The target is a DUF433 domain-containing protein.

Target sequence: MAVLDMVPKRRHSYAMTATAPPPKARHRLSADVPEATDAHVRHTARVFYRGVVSDAVTAALDTFHWIIEARLRGKRVIATDADTLPGAFEEPVIAGLEALGQERLWLVKRDHPWRRQLWIKGRNMTAGDLARTVAIEGWSAEEAAAQFDLPVEAVVEAQRYAEIARDLIAAEEAENRIVAQGYESQRAAVR

Starting minibinder sequence: MKFMEVRKEILKALEENDVEVLEFRYDGEYAMVDARDKNGEEHLFIFPFEEAEEYLEELREFLRR

In silico complex, binder last:
């Protein structure tokens, strides 16, 4: 028996409700780093964090996490002397993130109220939507390309992005499951 | 093959009625379509995938209102 919800209420910010974090659990990180890196961290801690190295490390990693999230959403991170753009700017080369730049031929950024991931160029689907459908159907990249009338390169690019952006995509899919569960509960109640 | 046929029919029905498709999603059981109608109102259409013809009939009737 088919059930169609044709007029859902406008989405509200489901994932934006924050709870207070629990009292902090501290975790120990250990790493061997180059001498220059050790010197930079200790200098940063001395100048800006009252000599507390763990505070300098936390701030640096939180900032880098912010940069990674911006890049996954298709944003650029730049340095500029200008108060406004356009103007001269510098963009850092970030080792380990080159794959995102190399894979942008078929993925584009869109403004969307609750989708932060990249979209397939010319399609009404995110890279995550494509990768999930391909996995469900059990298609090779070549089969998927034929099915969607896309270059194989676009399918491969989307699948690689979905691996790199797994946590972002999973968060957005969890929101979708909440909506689907509400729909199924309404169907069950009407029975 | 069957997936793309169902997807094509859903998208065609929406476009014929001036509904802008924002995202087509498929989870193996449901198709879920975020859409904006000509009045700017946003909708979420949810289709159990296996009975697509019945859902297309319900969709078209809804859009005539």
């Amino acid at each position: 028996m088919a059930v169609l919800d044709m007029v859902p209420k406008r989405r509200h910010s489901y994932a934006m409700t924050a709870t207070a974090p629990p009292p902090k659990a501290r975790h120990r990180l250990s790493a061997d780093v180059p001498e220059a890196t050790d010197a930079h961290v200790r200098h940063t801690a001395r100048v800006f964090y009252r000599g507390v190295v763990s505070d300098a490390v936390t701030a640096a990693l939180d900032t880098f996490h912010w940069i990674i999230e911006a890049r996954l959403r298709g944003k650029r991170v730049i340095a500029t002397d200008a108060d406004t753009l356009p103007g001269a700017f510098e963009e850092p080369v970030i080792a380990g993130l080159e794959a995102l730049g190399q894979e942008r031929l078929w993925l584009v950024k869109r403004d969307h109220p609750w989708r932060r991931q990249l979209w397939i160029k010319g399609r009404n689907m995110t890279a995550g939507d494509l990768a999930r459908t391909v996995a469900i159907e059990g298609w090779s990249a070549e089969e998927a390309a034929a099915q969607f009338d896309l270059p194989v390169e676009a399918v491969v690019e989307a699948q690689r992005y979905a691996e790199i952006a797994r946590d972002l995509i999973a968060a957005e899919e969890a929101e979708n499951r909440i909506v689907a569960q509400g729909y199924e509960s309404q169907r069950a109640a009407v029975r | 093959m069957k997936f793309m046929e169902v997807r094509k029919e859903i998208l065609k029905a929406l476009e014929e009625n001036d509904v802008e498709v924002l995202e087509f999603r498929y989870d193996g059981e449901y198709a879920m379509v975020d859409a904006r109608d000509k009045n700017g109102e946003e909708h979420l259409f949810i289709f159990p995938f296996e009975e697509a013809e019945e859902y297309l009939e319900e969709l078209r009737e809804f859009l005539r209102r």

All structures and outcomes here are computed rather than measured, and real binding may differ.

## Step 1: I46V

If I46V is tested, it should come out level with the starting design. On binder strand 3, valine rests against target Y183 as isoleucine does, so the extra methyl group appears dispensable. The starting design remains the current lead.

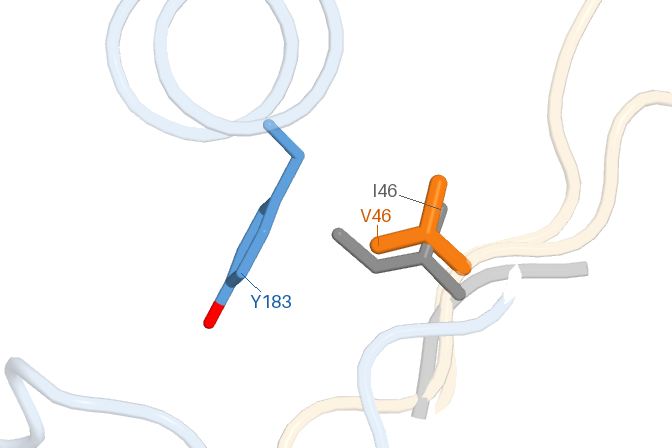
I46V beside target Y183, with the old side chain in gray, the new one in orange and the target in blue. Here and below, any dashes link polar atoms that lie close in one sampled model; only those that persist from model to model count as bonds in the text.

## Step 2: R25M

Predicted affinity for the R25M variant goes up. The arginine on binder strand 1 lies against target N176 but brings its positive charge close to target R11 and R115. Methionine is neutral and only grazes target R115, D129 and N176, so the gain probably comes from relieving repulsion. This variant becomes the current lead.

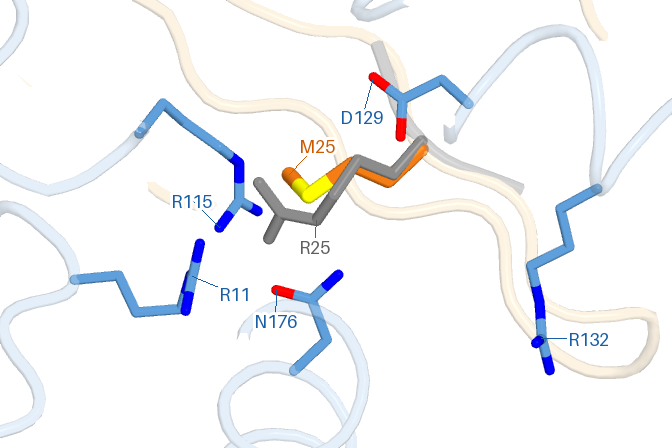
R25M among target R11, R115, D129, R132 and N176.

## Step 3: I46V

Honestly, with M25 now in the binder, the I46V mutant looks like a wash in the prediction. Either side chain again reaches target Y183, and the current lead keeps its isoleucine.

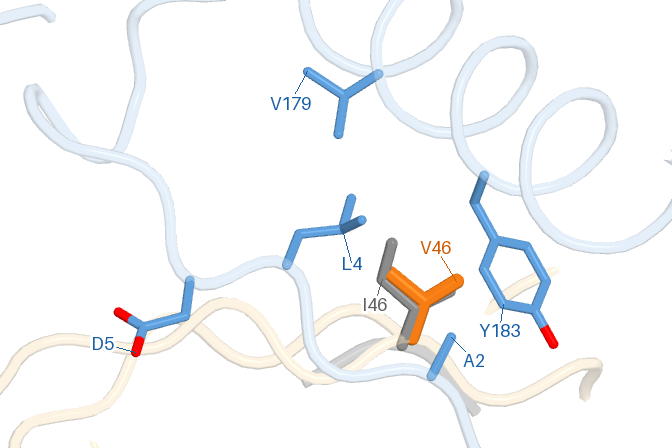
I46V with target L4, V179 and Y183 among its surroundings.

## Step 4: E23D, Y30K, I46L and Y55N

The variant combining E23D, Y30K, I46L and Y55N shows poorer predicted binding. On binder strand 1, D23 keeps the salt bridge to target R115 and the contact with W119, but no longer packs against R115 or D129. On strand 2, Y30K gives up packing against target Y183 and E184 and a hydrogen bond to E184, leaving only glancing contacts.

On helix 2, Y55N shrinks a contact with target M1, A2 and V3 to A2 alone, while binder L46 keeps target Y183 and adds E184. Lost packing plausibly explains the decline, but no single change can be blamed from this step. None is kept.

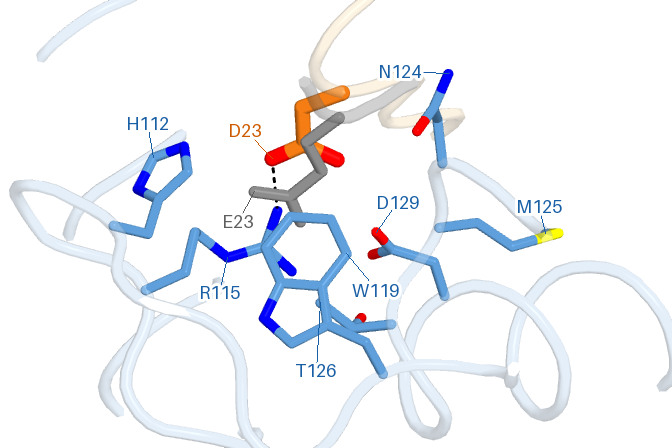
E23D near target R115, W119, N124 and D129.

## Step 5: I46L

If I46L is tested alone, it should come out even with the current lead. Leucine trades target Y183 for A180 and E184, suggesting that this spot accepts several aliphatic shapes. It is therefore unlikely to explain step 4 by itself. The change is not carried forward.

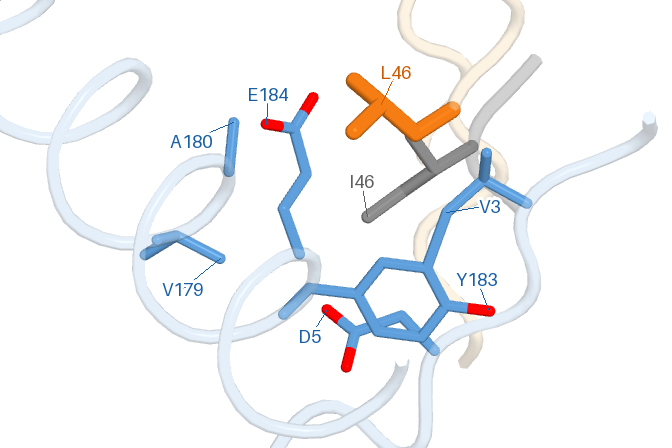
I46L alongside target V179, A180, Y183 and E184.

## Step 6: F3Y

Predicted affinity rises with F3Y. On binder helix 1, both rings lie against target T133, E137 and F148, and elsewhere binder P48 gains contact with target Y183. A hydroxyl may suit the partly polar surroundings of the ring, but no new hydrogen bond appears, so the contacts do not clearly explain the gain. F3Y joins R25M in the current lead.

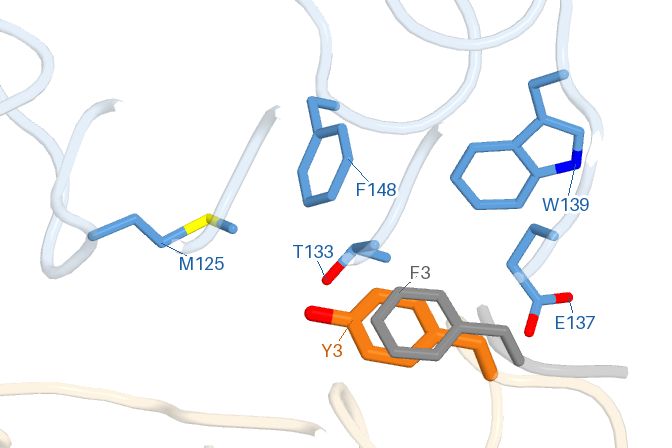
F3Y with target T133, E137, W139 and F148.

## Step 7: V21S, A31I, K38A and I46V

The mutant carrying V21S, A31I, K38A and I46V looks like an improvement in the model. On binder strand 1, serine replaces valine's packing against target N124 with a hydrogen bond, a natural match for an amide. Binder V46 holds target Y183 and adds M6. Binder positions 31, on strand 2, and 38, in a loop, have no consistent target contact before or after.

Elsewhere, binder E29 is no longer near the like charge of target E184, while binder E51 loses a salt bridge to target R187. The new hydrogen bond may contribute, but only I46V has been tried alone, with no effect on earlier leads. All four changes enter the current lead.

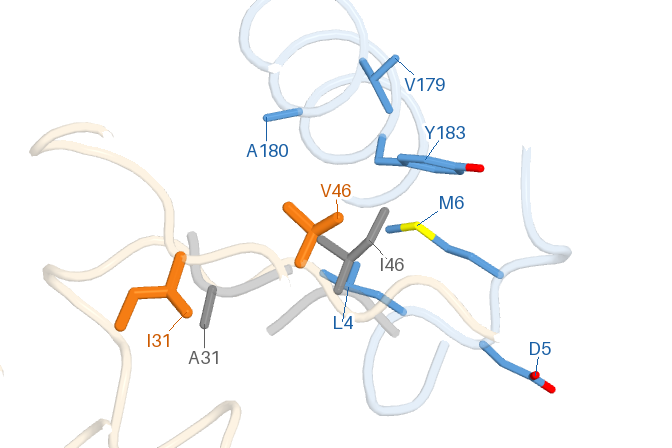
I46V and A31I with target M6, V179, A180 and Y183.

## Step 8: E23N

The E23N variant shows far poorer predicted binding. Asparagine still lies against target R115 and W119, but offers R115 a hydrogen bond in place of a salt bridge and loses contact with target D129. Binder Y3 also comes away from target F148. The charge pair with R115 seems to be worth much more than escaping the negative charge of D129. The current lead keeps E23.

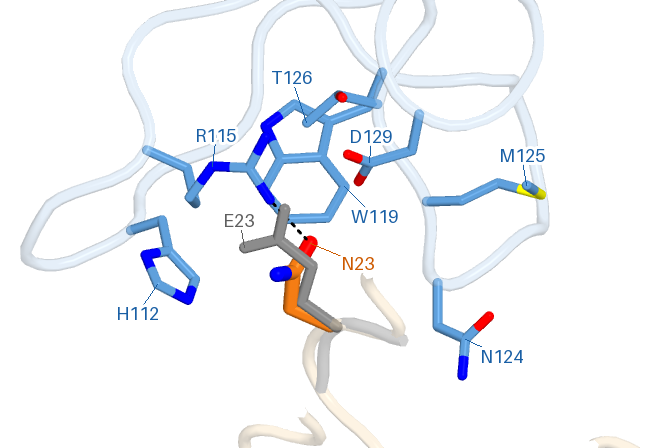
E23N amid target R115, W119, T126 and D129.

## Step 9: M4V

If M4V is tested, it should roughly match the current lead. On binder helix 1, valine keeps methionine's contacts with target W139 and Q147 but falls short of F148. Neighboring binder Y3 picks up target W139, which may compensate. Methionine stays.

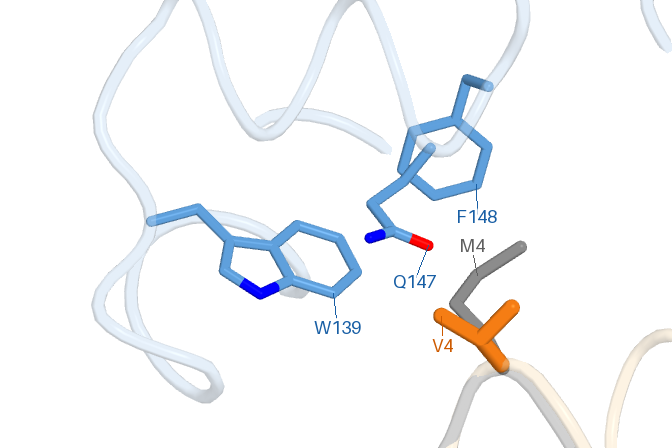
M4V next to target W139, Q147 and F148.

## Step 10: S21N, F24P, F47V and F62M

Predicted affinity drops sharply when S21N, F24P, F47V and F62M are combined. On binder strand 1, F24 shares a backbone hydrogen bond with target N124, and this disappears with proline, which lacks an amide hydrogen and fits strands poorly. Binder positions 21 and 7 lose their hydrogen bonds to N124 as well.

F47V, on strand 3, removes a faint contact with target L4, and F62M, on helix 2, shifts from target D5 to L4. Disruption around N124 is the likeliest cause, though the proline is not tested separately. The current lead stands.

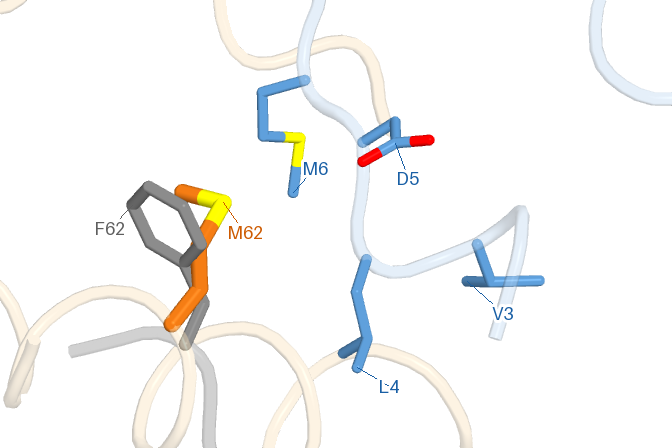
F62M beside target V3, L4, D5 and M6.

## Step 11: P48T

Honestly, the modelled P48T mutant looks no better or worse. Neither residue makes lasting contact with the target from this spot on binder strand 3. Binder E29 gains a salt bridge to target R177 but also nears the like charge of E184, and binder Y3 loses target F148. These shifts may cancel, and the change is set aside.

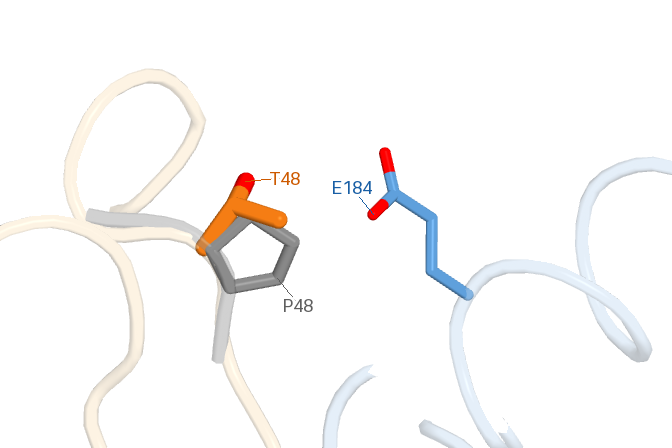
P48T shown with target E184.

## Step 12: H43Y

The H43Y variant shows essentially unchanged predicted binding. Histidine on binder strand 3 only brushes target P8, and tyrosine finds no stable partner, so little seems to be at stake. The current lead retains H43.

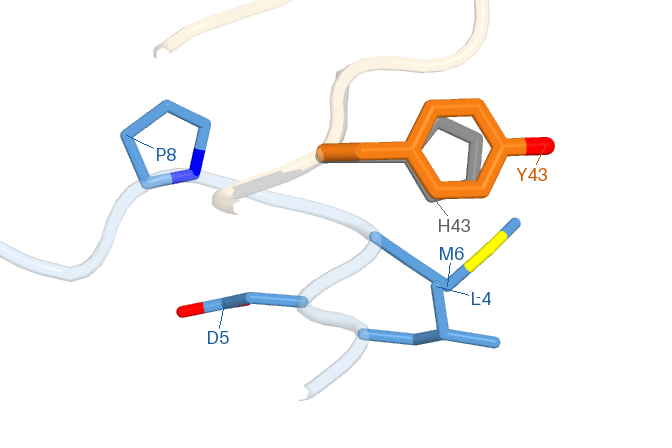
H43Y with target L4, D5, M6 and P8.

## Step 13: L22H, E42R, L44Q and V46Y

If L22H, E42R, L44Q and V46Y are tested together, they should come out far behind the current lead. Beforehand, binder L44 and V46 on strand 3 both lie against target Y183, and V46 also meets target M6. Binder L22 lightly contacts target W119 and N124, and binder E42 skims target P8.

The variant cannot be placed reliably on the target, so there are no new contacts to interpret. Adding polarity and bulk to the hydrophobic pair facing Y183 could be responsible, but so could the other changes. All are dropped.

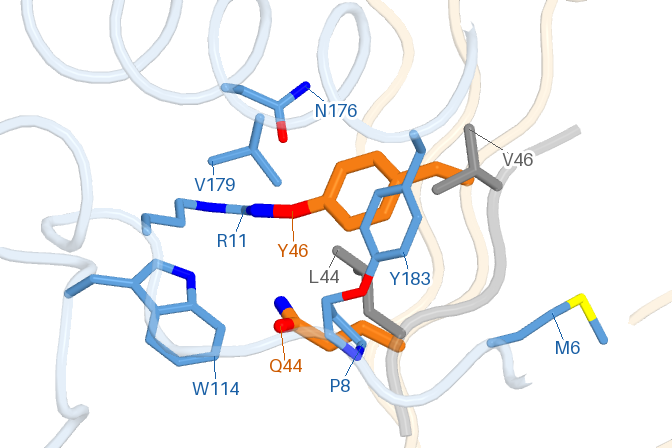
V46Y and L44Q with target M6, P8, V179 and Y183.

## Step 14: L44V

Predicted affinity for the L44V variant stays about the same. Valine, which favors strands, gives up target Y183 but contacts target P8 and forms a backbone hydrogen bond with target M6. Binder D34 and E51 gain salt bridges to target R10 and R187, respectively. The exchange appears even, and L44 remains.

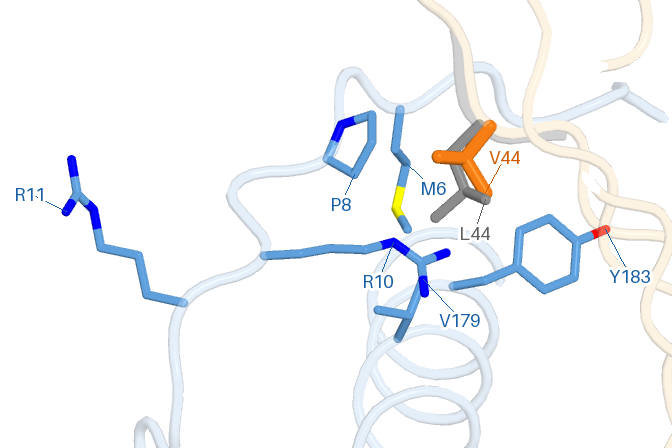
L44V among target M6, P8, R10 and Y183.

## Step 15: E51D

In the prediction, the E51D mutant looks like a wash. This binder loop position keeps its charge and has no persistent target contact with either side chain. The current lead is unchanged.

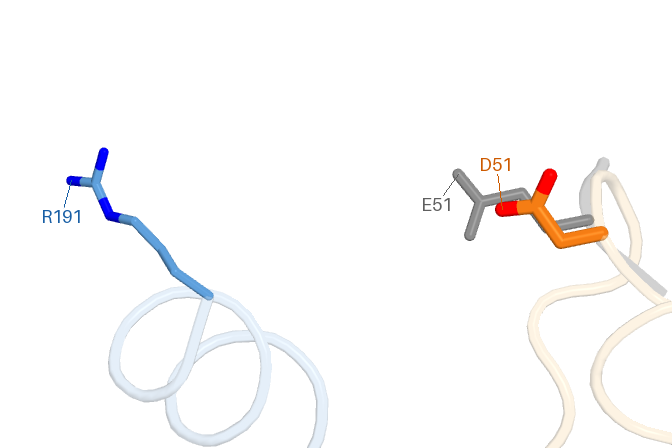
E51D shown with target R191.

## Step 16: E23D

The E23D variant shows weaker predicted binding. Aspartate retains the salt bridge to target R115 and the contact with W119, and still sits near negatively charged target D129. Being one methylene shorter, it loses the packing against R115 and D129, and binder R7 loses its hydrogen bond to target N124. Together with the larger loss for E23N, this suggests that both charge and reach matter. The change may also account for some of step 4, and it is not kept.

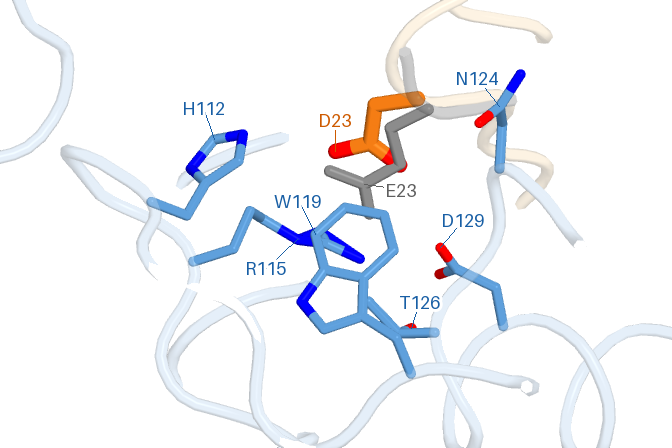
E23D surrounded by target R115, W119, N124 and D129.

## The resulting design and what the target favors

The best design comes from step 7 and carries F3Y, V21S, R25M, A31I, K38A and I46V. It is predicted to bind far better than the start, with a confidently modelled interface.

Final sequence: MKYMEVRKEILKALEENDVESLEFMYDGEYIMVDARDANGEEHLFVFPFEEAEEYLEELREFLRR

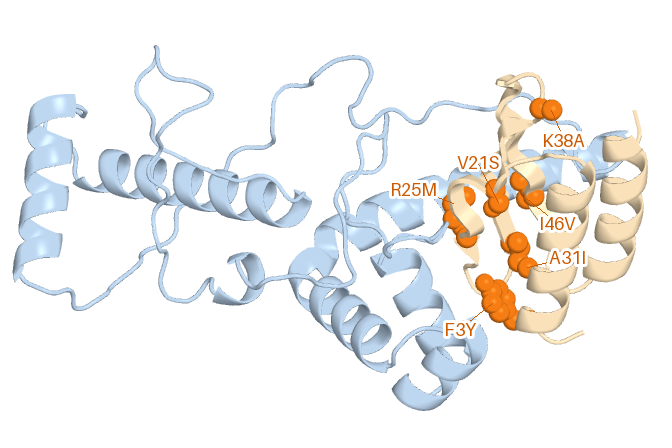
The whole complex, with the target in pale blue, the binder in pale orange and the side chains that differ from the start as orange spheres.

The predictions are most demanding along binder strand 1. They favor glutamate at 23, paired with target R115 and lying against W119, and neutral methionine over arginine at 25. They also appear to favor hydrogen bonds to target N124 from binder R7, S21 and the backbone of F24, although these are not tested individually.

On binder helix 1, tyrosine is preferred to phenylalanine at 3, against target T133 and F148, while 4 accepts methionine or valine. On strand 3, aliphatic residues suit the surface around target M6 and Y183: leucine or valine at 44, and either of those or isoleucine at 46. Binder Y30 and M32 cover the target helix around A180, and binder Y55 meets target L4 and R187. Binder positions 43, 48 and 51 are indifferent to the changes tried.

The predictions argue against shortening or neutralizing binder E23, or placing a positive charge at 25. Less certainly, since the changes come in groups, they disfavor proline at 24, polar or bulky replacements at 44 and 46, and giving up the tyrosines at 30 and 55.